# Redesigning a nanobody against a PepSY domain-containing protein

The target, a bacterial PepSY domain-containing protein: MIPSKPSLAAMVATLAAGLLAAPAAPAQILGPPSAQVQQPVAGTRSTEPLQALRALGLTPIAPLTRDEDHLETEARAADGRRLSVSFDLAGRLWEIEDADHDADRVAEWRDLEPAAVERVISAAGFTFRRIVEEKPRHVVARATTREGDEVVLHVDRNGYIYKQAWLRS

The starting nanobody, numbered sequentially along the chain: EVQLLESGGGLVQPGGSLRLSCAASGRTVSEFNMAWFRQAPGKERELVSEIFRLGRTNYADSVKGRFTISRDNSKNTLYLQMNSLKPEDTAVYYCNAWEKPFRKKTEYWGQGTLVTVSS

Predicted starting complex, target first:
């Protein structure tokens, strides 16, 4: 996941970061972004789950299966993270989470102030909207991706964005 | 059913070394994220080290450079090599295995092995 801090302008149109070398900015998924060049807009708007994974630079490591009202799989990101990925039944990207993250296991506890949450989210390349909920081990916030998608982000108390869910209508 | 059995605890002098083992049964250690926790008397259980399914490792600051987590898939065993032991390392050490396939966390714990670091 679908580098360091991106400074790219918002992208509205689908850009092909295909196999033949597209210079498109990486897709806005979790933080920090992968250093690998990816196909950002096509991957987040695809209705073909395996195509979306490929466009995001993700390697599937589990079969795609159905769980009630969504499709689920796991993938490896270019930076080595194992990700849990789900799609709605139309095949659109729904949720990405670091599968090796557990907020209850964070060994060092930092107390993030609300302004620090905004800075963390903005530094990862999102447009911060607002904090939705503060829980003991994490903060839930709304933001907009560079692609213009509205998302919900989960940020642990060390400032790691470990879960991203798309709000689609 | 997954079961975890720790061994290798004991009494050791400060500056000494000890290797803990956690033998798994039921499934292979390579399927899980695995960790060592410890709990000293009167204190909360704390994470010591972890090794993720795909090989990444993590250590508590208090043990970095002294402890090494590893696993041997052929023996289905997780290890914790503990060097330069200090009295502050005295605790019951627990083996932990967990996974979160499809966002559903499953977790297993061993019963623990006592490590005492004392003159």
């Amino acid at each position: 996941m679908i580098p360091s801090k991106p400074s790219l302008a918002a992208m509205v149109a689908t850009l092909a970061a295909g196999l033949l070398a597209a210079p498109a900015a990486p897709a806005q998924i979790l933080g920090p972004p992968s250093a690998q060049v990816q196909q950002p807009v096509a991957g987040t708007r695809s209705t073909e789950p395996l195509q979306a994974l490929r466009a995001l630079g993700l390697t599937p490591i589990a079969p795609l299966t159905r769980d009630e009202d969504h499709l689920e799989t796991e993938a490896r990101a270019a930076d080595g993270r194992r990700l849990s990925v789900s799609f709605d039944l139309a095949g659109r990207l729904w949720e990405i989470e670091d599968a090796d993250h557990d907020a209850d296991r964070v060994a060092e506890w930092r107390d993030l102030e609300p302004a620090a949450v905004e800075r963390v989210i903005s530094a990862a390349g999102f447009t911060f909207r607002r904090i939705v909920e503060e829980k003991p081990r994490h903060v839930v916030a709304r933001a907009t991706t560079r692609e213009g998608d509205e998302v919900v982000l989960h940020v642990d108390r060390n400032g790691y964005i470990y879960k991203q869910a798309w709000l689609r209508s | 059913e997954v079961q975890l059995l720790e061994s290798g605890g004991g009494l050791v002098q400060p500056g000494g070394s000890l290797r803990l083992s956690c033998a798994a049964s039921g499934r292979t250690v390579s399927e899980f994220n695995m960790a060592w926790f410890r709990q000293a008397p009167g204190k909360e259980r704390e994470l010591v080290s972890e090794i993720f399914r795909l090989g990444r490792t993590n250590y508590a600051d208090s043990v970095k450079g002294r402890f090494t987590i590893s696993r041997d898939n052929s023996k289905n065993t997780l290890y914790l090599q503990m060097n330069s032991l200090k009295p502050e390392d005295t605790a019951v050490y627990y083996c932990n295995a967990w996974e979160k396939p499809f966002r559903k966390k499953t977790e297993y714990w061993g019963q623990g092995t006592l490590v005492t670091v004392s003159s």

All structures and binding outcomes here are computed predictions, not measurements.

1. N58D in the binder's CDR2: good idea or bad idea for binding? Good idea: predicted affinity rises. The starting design has no reliable placement on the target, but this variant docks, with D58 hydrogen bonding to the backbone of target A107. A carboxylate is a good acceptor for a backbone NH, which may help anchor the loop. The variant becomes the parent sequence.

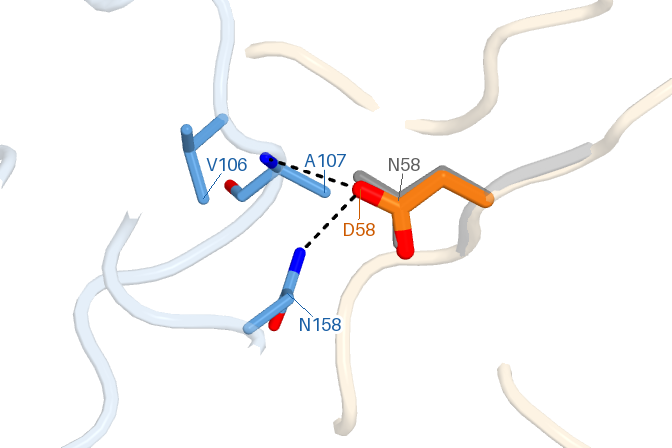
N58D near target V106, A107 and N158, with the old binder overlaid on the new pose (old side chain gray, new one orange, target residues blue). Here and below, any dashes link polar atoms that lie close in one sampled model; a bond that most other predictions lack is treated as absent in the text.

2. Assume P101E and R103Q are introduced in CDR3. Is binding predicted to drop? Yes, sharply, and no convincing complex remains. P101 only grazes target E74, but R103 forms salt bridges with target E72, E95 and E97 and rests against S84. The pair removes a positive charge and adds a negative one beside this acidic patch, so either substitution could be responsible.

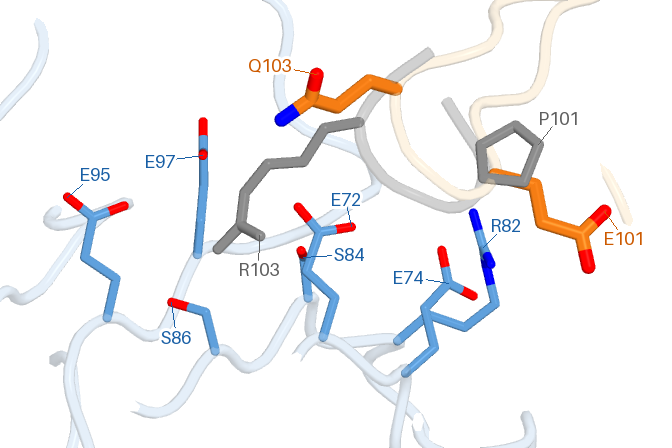
P101E and R103Q with target E72, E74, E95 and E97.

3. How do E50K in CDR2 and N96Q in CDR3 affect recognition of the target? Predicted recognition suffers badly, and the docking becomes uncertain. Both original residues hold target R105, E50 by a salt bridge and N96 by a hydrogen bond. Lysine would probably repel the arginine, while the longer glutamine may overshoot it.

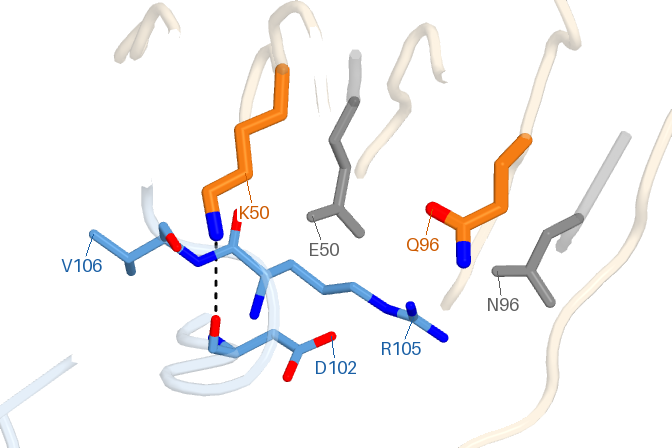
E50K and N96Q with target D102, R105 and V106.

4. Do L54R in CDR2 and P101Y in CDR3 reduce the binder's affinity? Yes, predicted affinity falls steeply, leaving no dependable pose. L54 lies against target G80 and R81, so an arginine here would put two positive charges together. Tyrosine, meanwhile, adds bulk near target E74 and removes proline's constraint on the loop. This step cannot separate the two effects.

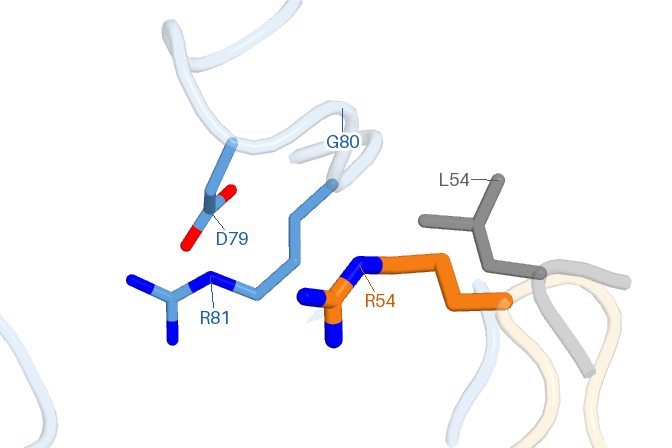
L54R beside target D79, G80 and R81.

5. Do E50D and the CDR3 substitution E107M leave binding intact? No, they are predicted to impair it severely, and the binder cannot be placed with confidence. Both glutamates form salt bridges with target R105. Aspartate keeps the charge but has a shorter reach, and methionine is neutral, so the arginine may lose both partners at once.

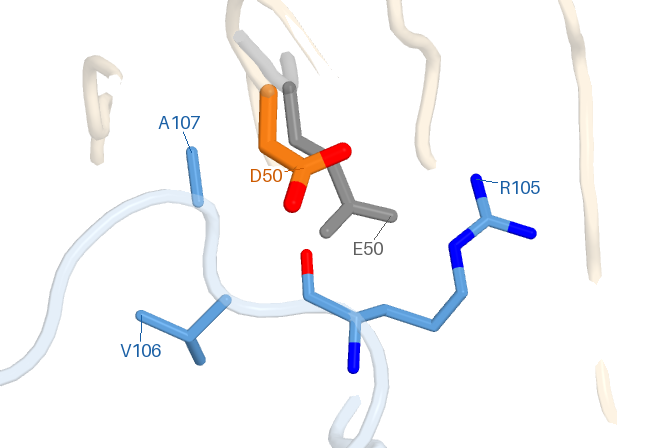
E50D near target R105, V106 and A107.

6. Is N96G on its own a good idea or a bad one? A bad one: predicted binding drops heavily and the pose becomes unreliable. Glycine has no side chain to replace the hydrogen bond from N96 to target R105, and it may also loosen the base of CDR3. With only one substitution in this step, the loss can be traced to this position.

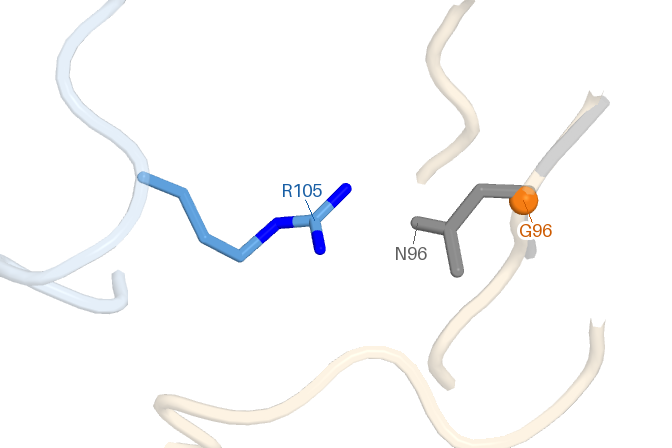
N96G near target R105, with the variant overlaid on the parent's pose.

7. Suppose CDR3 receives W98Q. Is binding expected to drop? Yes, it is, and no clear docking emerges. The tryptophan lies across target D100, H101, D102 and R105. Glutamine can make hydrogen bonds, but it probably cannot stand in for a broad, flat ring that covers four residues.

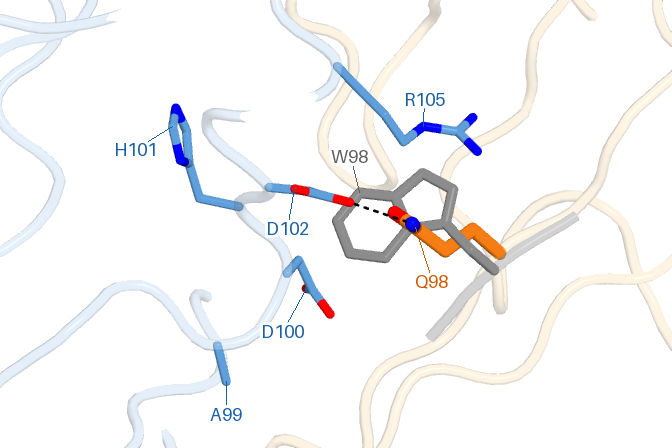
W98Q against target A99, D100, H101, D102 and R105.

8. What do W98D and E107W together do to recognition? It is predicted to suffer greatly, with no trustworthy complex. The binder gives up both the ring at 98 and the salt bridge from its E107 to target R105. Aspartate would also bring a negative charge close to target D100 and D102, and a tryptophan at 107 evidently does not compensate.

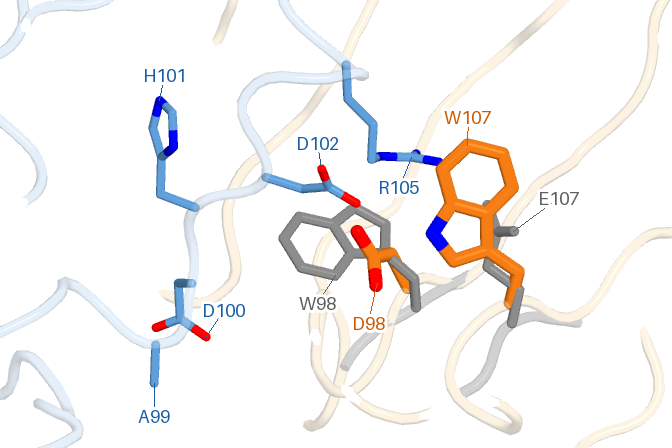
W98D and E107W near target D100, H101, D102 and R105, with the variant overlaid on the parent's pose.

9. Does F102T in CDR3 reduce affinity? Yes, computed affinity decreases, and the binder's placement is left in doubt. F102 nestles against target A62 and E74, and its backbone hydrogen bonds to E74. Threonine could in principle keep the backbone bond, so the likelier problem is that its short, branched side chain covers too little surface.

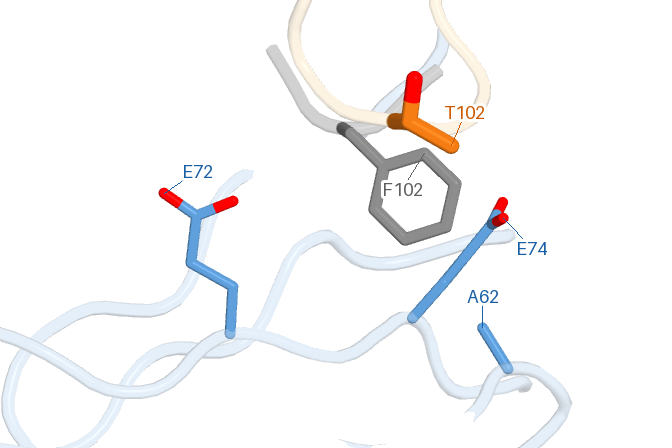
F102T beside target A62, E72 and E74.

10. Does binding survive K100R and K105H in CDR3? It is predicted to weaken drastically, with no settled pose. K100 forms a salt bridge with target E97 and a hydrogen bond to the backbone of target H101. K105 pairs with target D102, though it also sits near the positive target R105. Arginine keeps the charge but changes the geometry, while histidine is shorter and mostly neutral; either could be the cause.

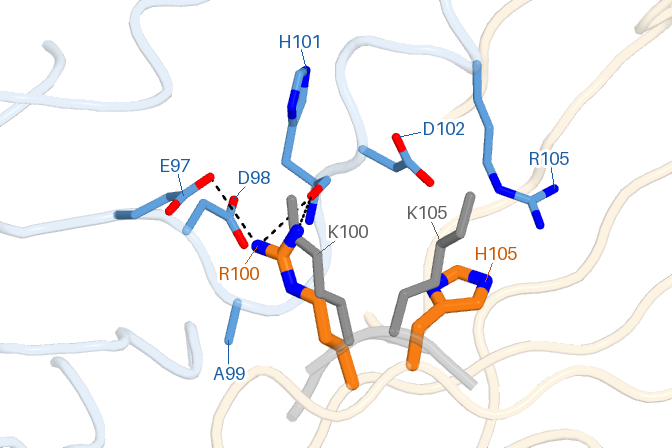
K100R and K105H with target E97, H101, D102 and R105.

11. R103T by itself: good idea or bad idea? Bad idea, as predicted binding drops and the docking is no longer clear. Threonine is short and uncharged, so it cannot reproduce the arginine's salt bridges to target E72, E95 and E97. Together with step 2, this suggests that the acidic patch needs a positive partner.

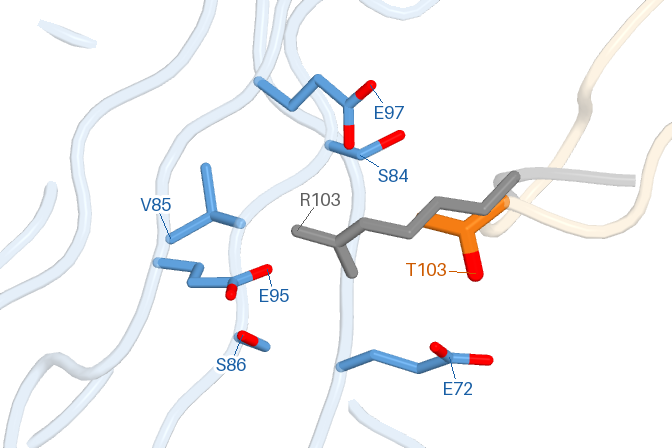
R103T with target E72, S84, E95 and E97.

12. Assume K100Y is made alone. Is binding predicted to drop? Yes, by a wide margin, and no credible pose is found. Tyrosine cannot form the lysine's salt bridge to target E97, and its ring may fit poorly by the backbone of target H101. Since the variant with arginine here also fares poorly, lysine's slender shape may matter as well as its charge.

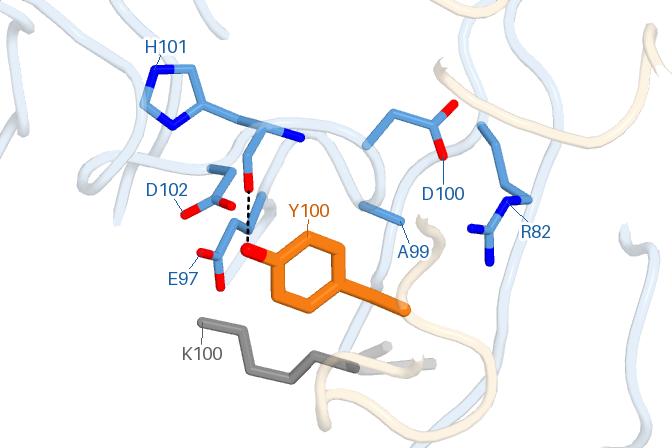
K100Y among target R82, E97, A99, D100, H101 and D102.

13. How does recognition respond to P101H and R103K? It is predicted to improve. Where proline hardly reaches target E74, the binder's new H101 hydrogen bonds to both E74 and target R82. K103 stays positive, though it keeps only the E95 salt bridge out of the arginine's three. The histidine's bonds plausibly outweigh that loss, but neither substitution is tested alone. Both enter the parent sequence.

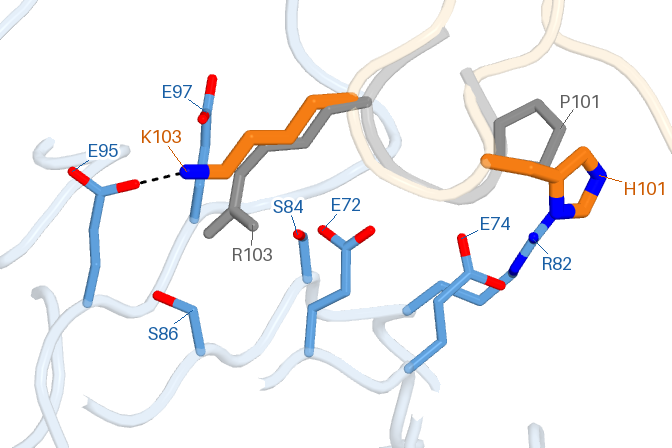
P101H and R103K with target E72, E74, R82, E95 and E97.

14. Do N33Q in CDR1 and F102L in CDR3 lower affinity? Yes, modelled affinity falls a long way, and the complex becomes uncertain. N33 sits against target D100 and hydrogen bonds to it, an arrangement that an extra carbon could upset. F102 now contacts target A62, E72, T73 and E74. Leucine is also hydrophobic, but may be too short to span them.

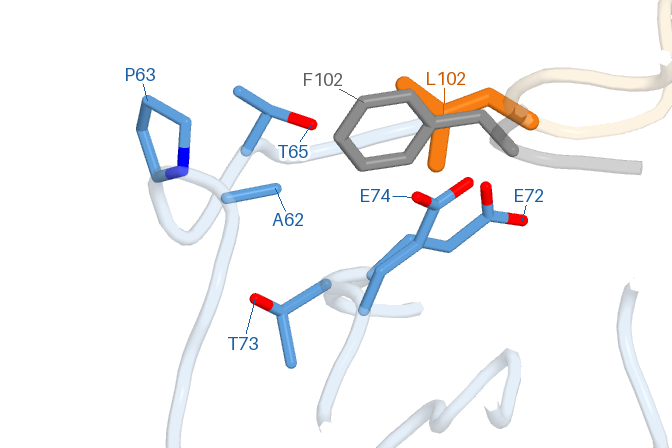
F102L near target A62, E72, T73 and E74.

15. Does W98N leave binding intact? No, the predicted damage is large, and again the binder finds no reliable position. Asparagine is much smaller than the ring that covers target D100, H101, D102 and R105. Like the glutamine and aspartate variants, it points to a need for broad packing that a polar group cannot meet.

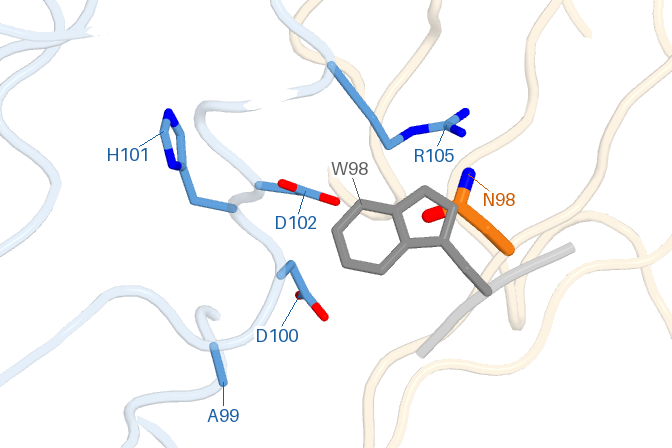
W98N against target A99, D100, H101, D102 and R105.

16. Are Y59F in CDR2 and F102M a good idea or a bad one? A good one: predicted affinity rises. M102 keeps the phenylalanine's contacts with target A62, E72, T73 and E74, including the backbone hydrogen bond. F59, like the tyrosine, only brushes target A107, and now R157 too. Elsewhere, the binder's F52 gains contact with target D100, and K103 settles against target E72 in a salt bridge. The gain may come from these adjustments, though neither substitution can be credited alone. Both join the parent sequence.

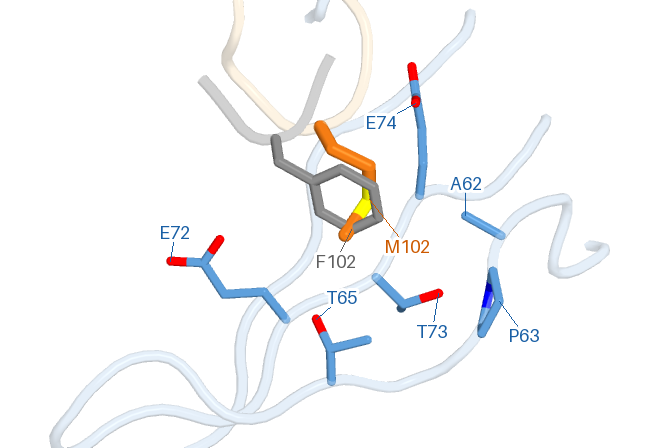
F102M near target A62, E72, T73 and E74.

17. Suppose CDR2 receives R53M. Is binding predicted to drop? Yes, substantially. Despite lying close to the positive target R82, R53 packs against it and target D100, forms a salt bridge with D100 and hydrogen bonds to the backbone of target G80. Methionine keeps only the R82 packing, and the binder shifts. Its L54 leaves target G80 and picks up R76 and R82, while N33 and L47 lose their packing on target D100 and R105, respectively. The arginine's polar bonds seem to be worth the nearby repulsion.

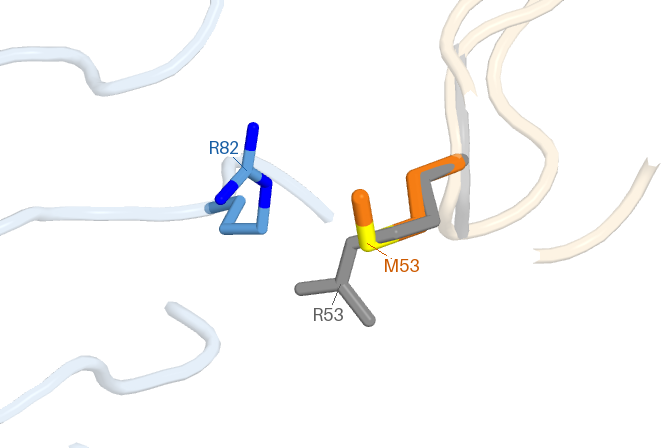
R53M beside target R82, with the old binder overlaid on the new pose.

The best design comes from step 16 and carries N58D, Y59F, P101H, F102M and R103K. It is predicted to bind far better than the starting nanobody, although its modelled interface is only moderately confident.

Its sequence: EVQLLESGGGLVQPGGSLRLSCAASGRTVSEFNMAWFRQAPGKERELVSEIFRLGRTDFADSVKGRFTISRDNSKNTLYLQMNSLKPEDTAVYYCNAWEKHMKKKTEYWGQGTLVTVSS

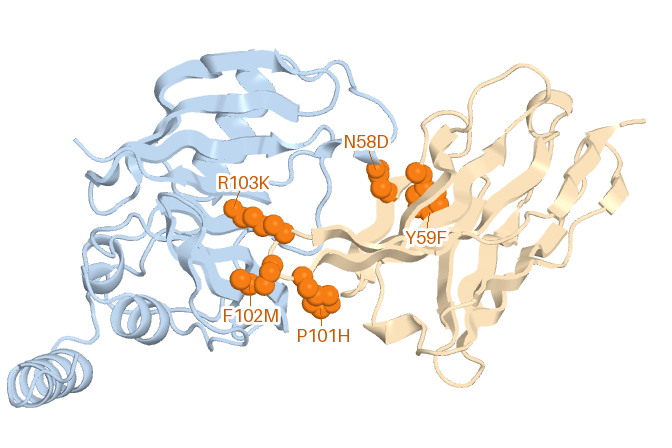
The final complex, with the target pale blue, the binder pale orange and side chains that differ from the start as orange spheres.

So what does this target want? The predictions favor a binder that surrounds target R105, with acidic partners at 50 and 107, asparagine's hydrogen bond at 96, and packing from framework F37 and L47. They favor the broad ring of W98 across target D100, H101, D102 and R105. Target D100 is also held by the binder's N33, F52 and R53, and that arginine's charged tip appears to matter.

Further along CDR3, the predictions favor lysine at 100, a hydrogen-bonding histidine at 101 facing target R82, a long hydrophobic side chain such as methionine or phenylalanine at 102, and a positive charge at 103 for target E72 and E95. The binder's K105 supplies a salt bridge to target D102. In CDR2, they favor aspartate at 58, which in the final model hydrogen bonds to target N158, while L54 covers target G80 and R81.

The predictions argue against small polar residues at 98 or 102, glycine at 96, and removing the positive charge at 53, 100 or 103. Less certainly, because the evidence comes from paired substitutions, they also disfavor adding a charge beside a like one or changing the reach of a side chain that already makes a polar bond.